Scientist: A phenylalanine forms the very tip of our target, a head-tail connector protein from Beijerinckiaceae. An 87-residue minibinder lays its four strands against that aromatic tail and the nearby helices.

The target is: MTDYIDLADLKAHLNIIGNDDDELLNSKISAASEWIDTWILPLDPLLPVPNPLREAVRKLAADFYEHRESSNNEATIETQFDVFILLLPYREFEF

The starting binder is: SMGIWILILSKGEVPDQDDLREYLFENLKKIDPDVIVLAKKITEHFIVIGINTPKKYAKEIVKRTRELLKEVFKNVPYKVKIELQEN

Predicted complex (target, then binder):
């Protein structure tokens, strides 16, 4: 399982400067990456991770982190929907 | 709760995403008053619907949605794929 973004990328996205949440943030990157992997066809491991998938992980991991203590399901559902839309080019669905 | 992702490909132009969202919401809220319905037009022939509802309503919501989409797309060939996400 390859994480699609690194910790520094996610911390920059969230404007986090300190290291107190590093382990938690890494766990959220891993969870988001695993979630995305359930929806897409296998990627070529010899190529860089496509930018839309990096953005998808970034958005989802940030949401997992920001709502880790919240029951605000509507915000999380909207994020998952937006992320799912980013995954469409990496799925099979044709007439 | 259940996330329900519905991918729709149509030989005709798909409806406006806000109109379809509202049509589905107004009908599905009769089953689940707190249903969340999202819609995004990808191309003129491809639209995605997102629905969130408690697990106890998921089967009824899926069944009703298929019926509603059959009416929306009654004059054109279309293909639907429905995928469920438990949470």
């Amino acid at each position: 399982m390859t994480d699609y973004i690194d910790l520094a990328d996610l911390k920059a996205h969230l404007n986090i400067i300190g290291n107190d949440d590093d382990e938690l943030l890494n766990s959220k990157i891993s969870a988001a990456s695993e979630w995305i992997d359930t929806w897409i066809l296998p990627l070529d491991p010899l190529l860089p991770v496509p930018n839309p998938l990096r953005e998808a992980v970034r958005k989802l991991a940030a949401d997992f982190y920001e709502h880790r203590e919240s029951s605000n399901n509507e915000a999380t559902i909207e994020t998952q929907f937006d992320v799912f839309i980013l995954l469409l080019p990496y799925r099979e669905f044709e007439f | 709760s259940m996330g329900i992702w519905i991918l729709i490909l149509s030989k005709g132009e798909v409806p406006d995403q806000d109109d379809l969202r509202e049509y589905l919401f107004e009908n599905l809220k009769k089953i689940d008053p707190d249903v969340i319905v999202l819609a995004k037009k990808i191309t003129e022939h491809f639209i995605v619907i997102g629905i969130n509802t408690p697990k106890k309503y998921a089967k009824e919501i899926v069944k009703r949605t298929r019926e509603l989409l059959k009416e929306v797309f009654k004059n054109v060939p279309y293909k639907v794929k429905i995928e469920l996400q438990e949470n």

Colleague: Every structure and binding outcome here comes from computation, not measurement.

Scientist: Would changing the binder's lysine 40 to tyrosine make it bind any differently?

Colleague: Yes, more weakly, by prediction. On strand 2, the lysine rests against target Phe81 and Ile85. The variant has no reliable modelled placement, so I can only infer that a rigid ring fits worse than a flexible chain. Lysine stays.

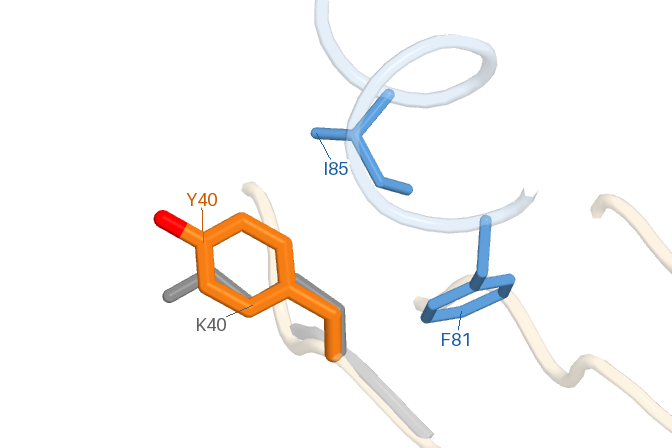
Lysine 40 to tyrosine, with the old side chain gray, the new orange, and target Phe81 and Ile85 blue. In every panel, a dashed line is a polar contact in that particular model; the description keeps to bonds found in a majority of the models.

Scientist: Is lysine's arrival elsewhere, leucine 9 to lysine, a neutral substitution?

Colleague: No, it's predicted to help, and this becomes the working design. On strand 1, leucine meets target Phe93, Glu94 and Phe95; lysine keeps only Phe95, which binder Leu7 and Lys81 now also reach. A positive charge may suit the acidic tail, though no salt bridge appears.

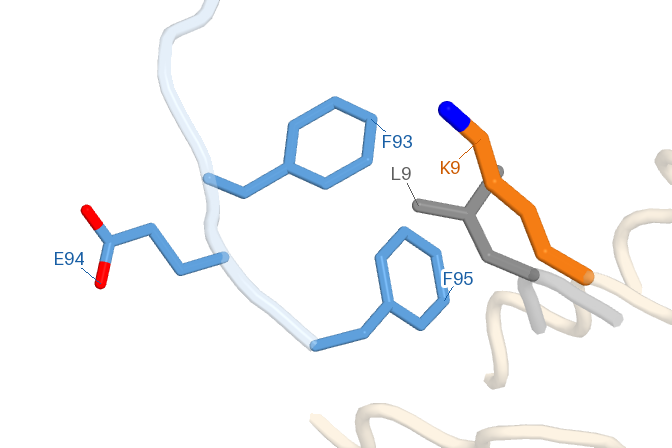
Leucine 9 to lysine, beside target Phe93, Glu94 and Phe95.

Scientist: What are tryptophan 5 to asparagine and phenylalanine 46 to tyrosine likely to do?

Colleague: Enhance predicted binding, so both carry forward. Asn5 gives up target Trp39, Gln80 and Phe81, keeping Phe84, while Tyr46 retains target Leu88 and Phe93. Binder Lys9 gains a hydrogen bond to the target's Phe93 backbone. A better-held tail may outweigh the losses, but neither substitution earns separate credit.

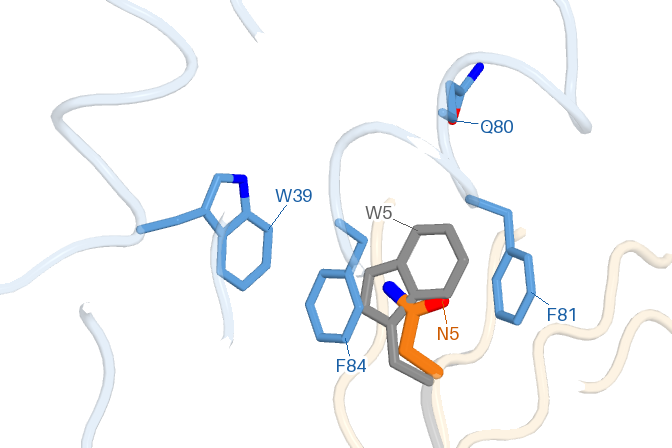
Tryptophan 5 to asparagine, beside target Trp39, Gln80, Phe81 and Phe84.

Scientist: Could you estimate whether glycine 3 to alanine strengthens, weakens or preserves binding?

Colleague: Preserves it, by this estimate. Neither residue makes lasting contact with the target from this spot on strand 1. The working design keeps glycine.

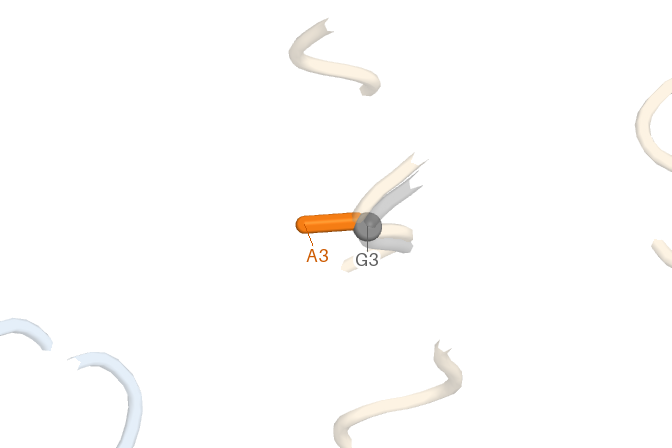
Glycine 3 to alanine, with no target residue near enough to draw.

Scientist: Would a variant with asparagine 5 to valine, lysine 9 to tryptophan and serine 10 to valine bind less well?

Colleague: Yes, far less well in the prediction, so it's dropped. These positions keep their neighbours, but the binder loses hydrogen bonds from position 9 and Lys79 to the backbone of target Phe93 and Glu94. That suggests a loosened tail, without singling out one substitution.

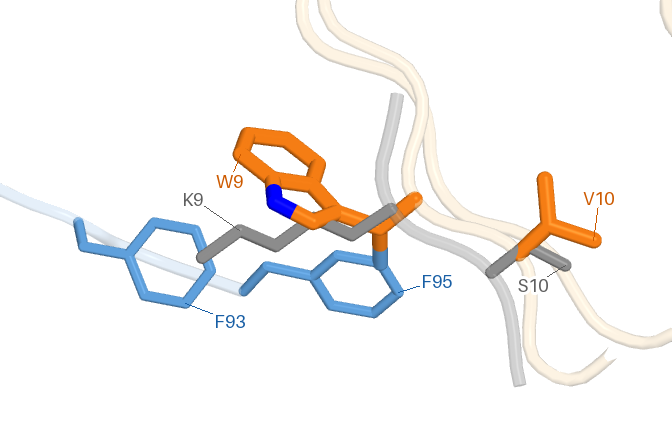
Lysine 9 to tryptophan and serine 10 to valine, beside target Phe93 and Phe95.

Scientist: Will leucine 7 to threonine let the binder engage more strongly?

Colleague: No, far less strongly, as modelled. Leucine reaches from strand 1 into target Phe84, Leu88 and Phe93. Threonine only grazes Phe84 and Phe95, and the binder's Lys9 hydrogen bond disappears. It's probably too short and polar for this oily patch, so leucine stays.

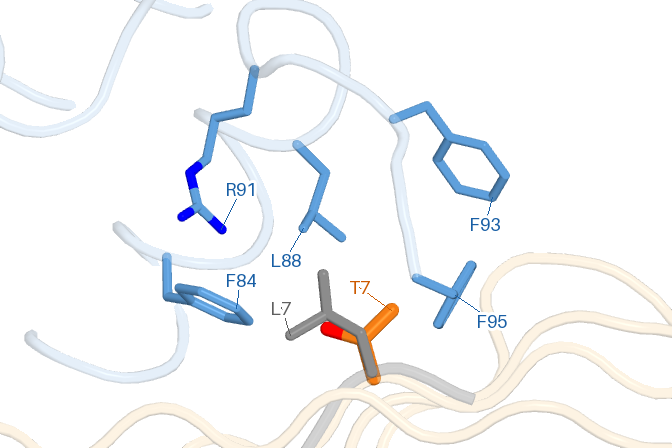
Leucine 7 to threonine, beside target Phe84, Leu88, Phe93 and Phe95.

Scientist: Would leucine 7 to threonine plus lysine 9 to leucine bind differently from the working design?

Colleague: Yes, far more weakly, by prediction, and neither is kept. No dependable arrangement emerges to show new contacts. Leucine at 9 apparently cannot make up for removing the binder's hydrophobic Leu7.

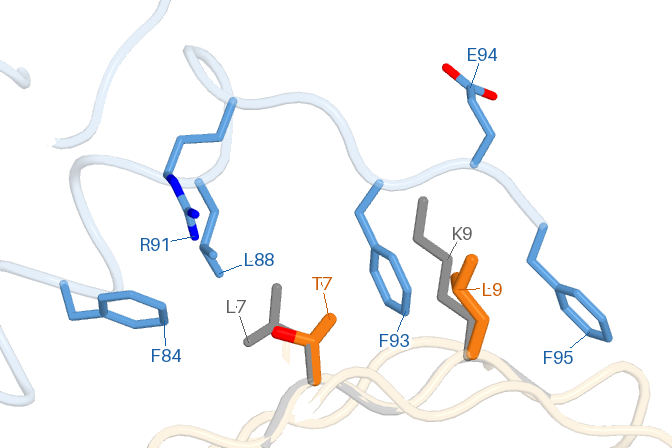
Leucine 7 to threonine and lysine 9 to leucine, overlaid on the earlier pose beside target Phe84, Leu88, Phe93 and Phe95.

Scientist: Is combining tyrosine 78 to proline, lysine 79 to tyrosine and lysine 81 to aspartate neutral?

Colleague: No, this step is computed to be detrimental and is discarded. The strand 4 lysines hydrogen-bond to the backbone of target Glu94 and Glu92 and lean on Phe93; their replacements do neither. Aspartate may also repel the acidic tail, and proline may distort the strand.

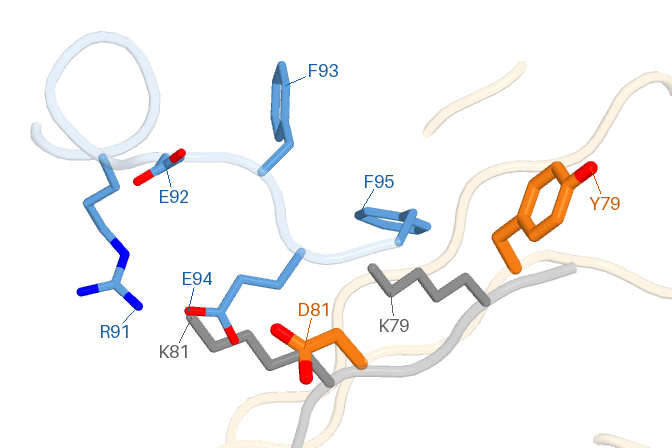
Lysine 81 to aspartate and lysine 79 to tyrosine, beside target Arg91 through Phe95.

Scientist: What's valine 48 to glutamine likely to do?

Colleague: Greatly diminish predicted binding, so valine remains. From strand 3 it nestles against target Phe81, Phe84 and Ile85. The variant can't be placed with confidence, but burying a polar amide there would plausibly be costly.

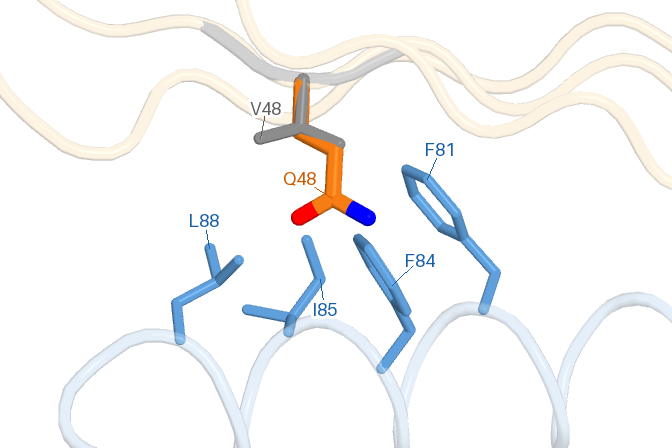
Valine 48 to glutamine, overlaid on the earlier pose beside target Phe81, Phe84, Ile85 and Leu88.

Scientist: What's your best estimate for isoleucine 36 to threonine with alanine 39 to valine?

Colleague: They weaken binding, by this estimate, and aren't kept. On strand 2, position 36 still meets target Ile77, and 39 still skims Phe81. The contacts don't explain the decline.

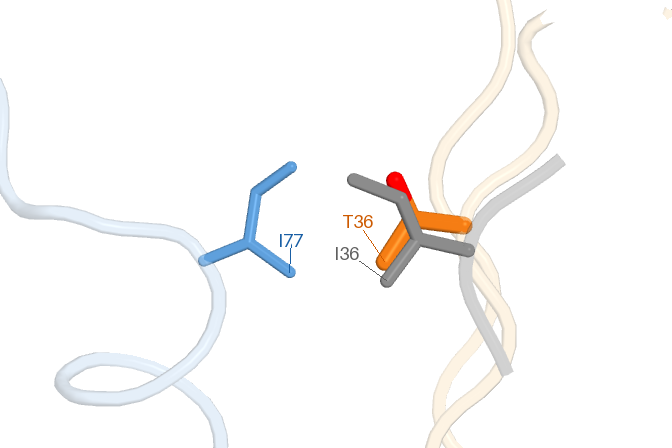
Isoleucine 36 to threonine, beside target Ile77.

Scientist: Would the isoleucine 49 to arginine variant bind less well?

Colleague: Yes, it's expected to bind far less well, so isoleucine stays. This strand 3 residue hardly reaches target Phe81, and the variant has no trustworthy placement. Perhaps the charge disrupts the binder's own core.

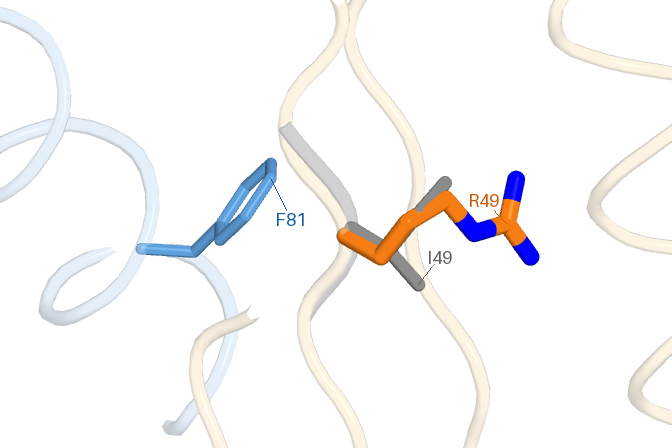
Isoleucine 49 to arginine, beside target Phe81.

Scientist: Will glycine 3 to alanine, asparagine 5 to tryptophan and aspartate 34 to glutamate let it engage more strongly?

Colleague: Yes, more strongly, as modelled, and all three enter the working design. Restored Trp5 spans target Trp39, Ile77, Gln80, Phe81 and Phe84, where asparagine meets only Phe84. Binder Gln85 and Asn87 gain hydrogen bonds to target Trp39 and Gln80. Ala3 merely brushes the target, and Glu34, in a loop, makes no lasting contact. Tryptophan is a tempting explanation, but it isn't isolated, and the step removing it also improves the prediction.

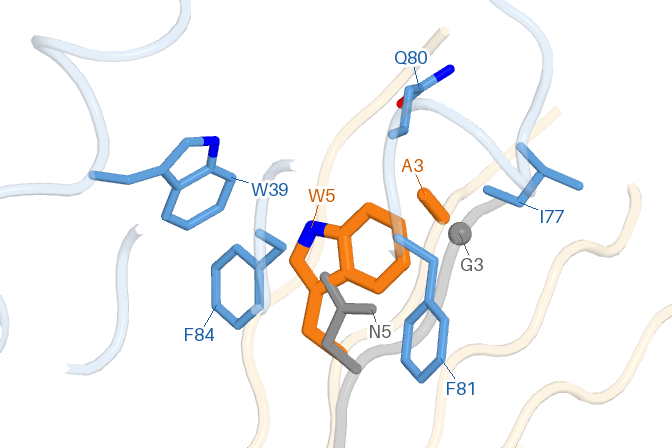
Asparagine 5 to tryptophan and glycine 3 to alanine, beside target Trp39, Ile77, Gln80, Phe81 and Phe84.

Scientist: Would glycine 50 to tryptophan leave binding any different?

Colleague: Yes, far weaker by prediction, so glycine stays. On strand 3, glycine scarcely meets target Phe81. Tryptophan presses against it and Ile77, but binder Trp5, Ile36 and Leu38 all lose Ile77. The bulky ring seems to crowd out its neighbours.

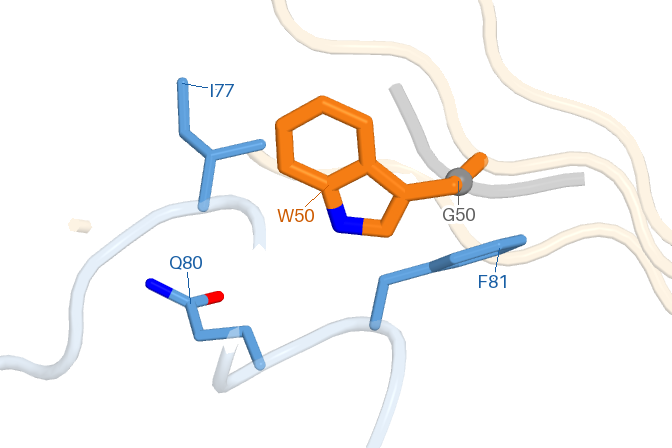
Glycine 50 to tryptophan, beside target Ile77, Gln80 and Phe81.

Scientist: Are lysine 9 to glutamine, lysine 40 to glutamine and leucine 84 to proline neutral together?

Colleague: No, they're predicted to be detrimental and are set aside. Both glutamines keep the lysines' packing, but Gln9 lacks the hydrogen bond to target Phe93. Position 84 still only grazes target Trp39. Lost positive charge or proline straining strand 4 could also contribute.

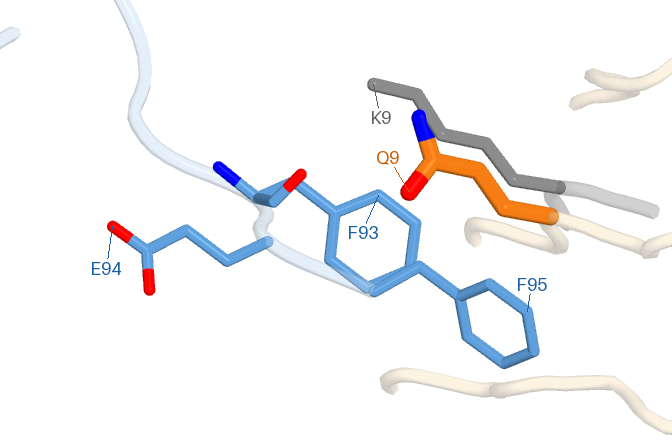
Lysine 9 to glutamine, beside target Phe93, Glu94 and Phe95.

Scientist: What's tyrosine 78 to isoleucine likely to do to binding?

Colleague: Likely nothing, the prediction says. Either residue just brushes target Phe95 from strand 4, and binder Lys79's added packing against target Glu94 brings no evident benefit. The working design is unchanged.

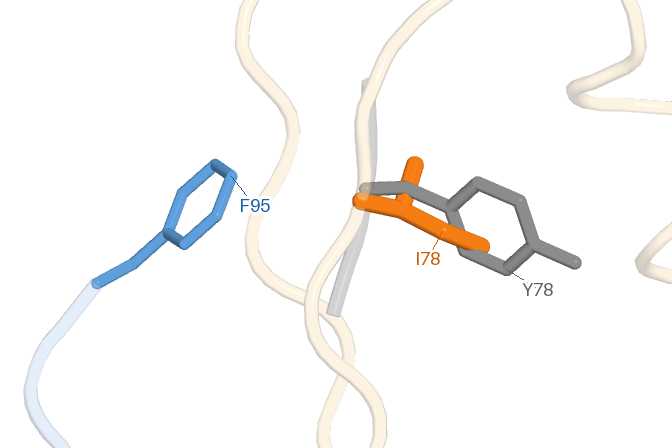
Tyrosine 78 to isoleucine, beside target Phe95.

Scientist: Could you estimate the effect of lysine 11 to arginine, leucine 38 to phenylalanine and leucine 84 to alanine?

Colleague: Weaker binding, by this estimate, so none is adopted. Each position keeps its contacts, including 38 with target Ile77, Glu78 and Phe81. However, binder Trp5 and Ile36 lose Ile77, and binder Gln85 loses its hydrogen bond. Crowding by the new ring is one possible cause.

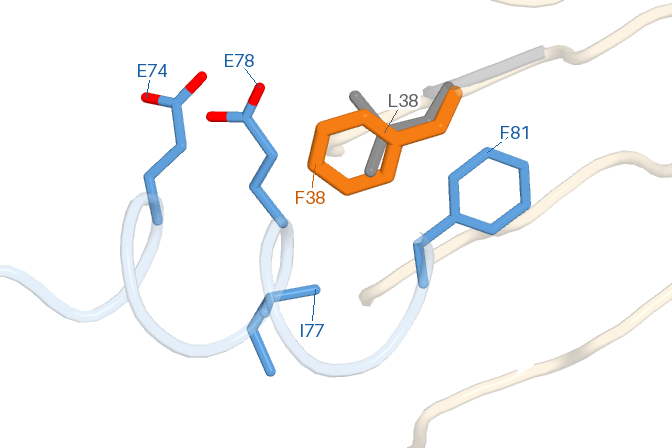
Leucine 38 to phenylalanine, beside target Glu74, Ile77, Glu78 and Phe81.

Scientist: Would a variant with lysine 11 to isoleucine, leucine 38 to isoleucine and tyrosine 46 to leucine bind less well?

Colleague: Yes, far less well, as computed, and it's dropped. Loop position 11 lets go of target Phe95, 38 keeps only target Phe81, and 46 loses target Leu88 and Phe93. The binder's Lys9 hydrogen bond goes too, so the damage probably spans helix and tail.

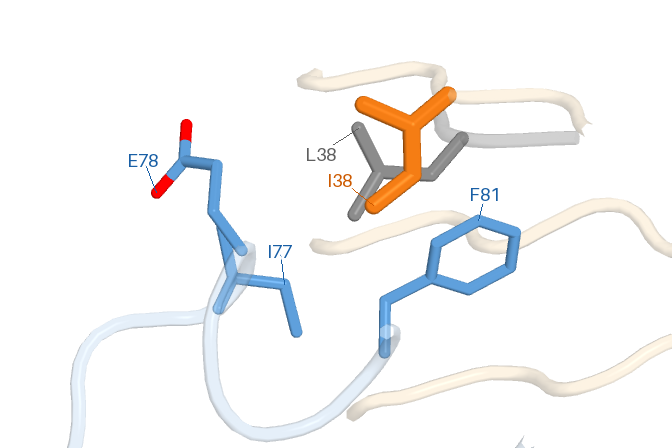
Leucine 38 to isoleucine, beside target Ile77, Glu78 and Phe81.

Scientist: Which design comes out best?

Colleague: The one carrying glycine 3 to alanine, leucine 9 to lysine, aspartate 34 to glutamate and phenylalanine 46 to tyrosine. It's predicted to bind far better than the start, with a confidently modelled interface.

Its sequence is: SMAIWILIKSKGEVPDQDDLREYLFENLKKIDPEVIVLAKKITEHYIVIGINTPKKYAKEIVKRTRELLKEVFKNVPYKVKIELQEN

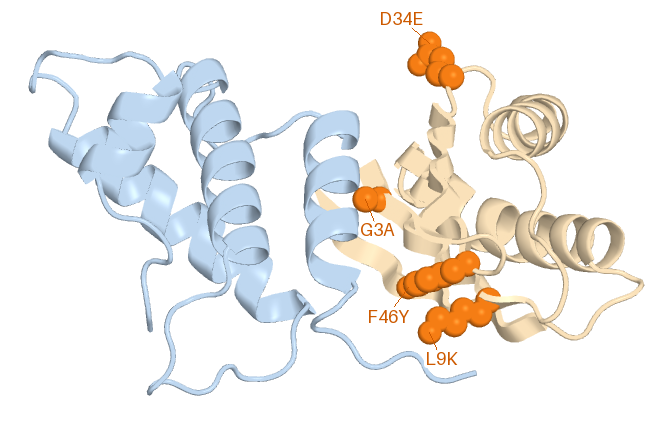
The final complex, with the target pale blue, the binder pale orange, and side chains differing from the start as orange spheres.

Scientist: So what does this target want from a binder?

Colleague: The predictions favor a fitted hydrophobic centre, with binder Leu7 and Val48 facing the patch of target Phe81, Phe84, Ile85 and Leu88. Binder Trp5, Ile36, Leu38 and flexible Lys40 extend that surface, while tiny Gly50 leaves room. Along the target's aromatic, acidic tail, they favor binder lysines at 9, 79 and 81, which combine packing with hydrogen bonds to its backbone, and an aromatic ring at 46. The evidence for 5, 36, 38, 46, 79 and 81 comes only from combined substitutions. They argue against polar residues at 7 or 48, bulky rings at 40 or 50, arginine at 49 and, less certainly, proline in strand 4.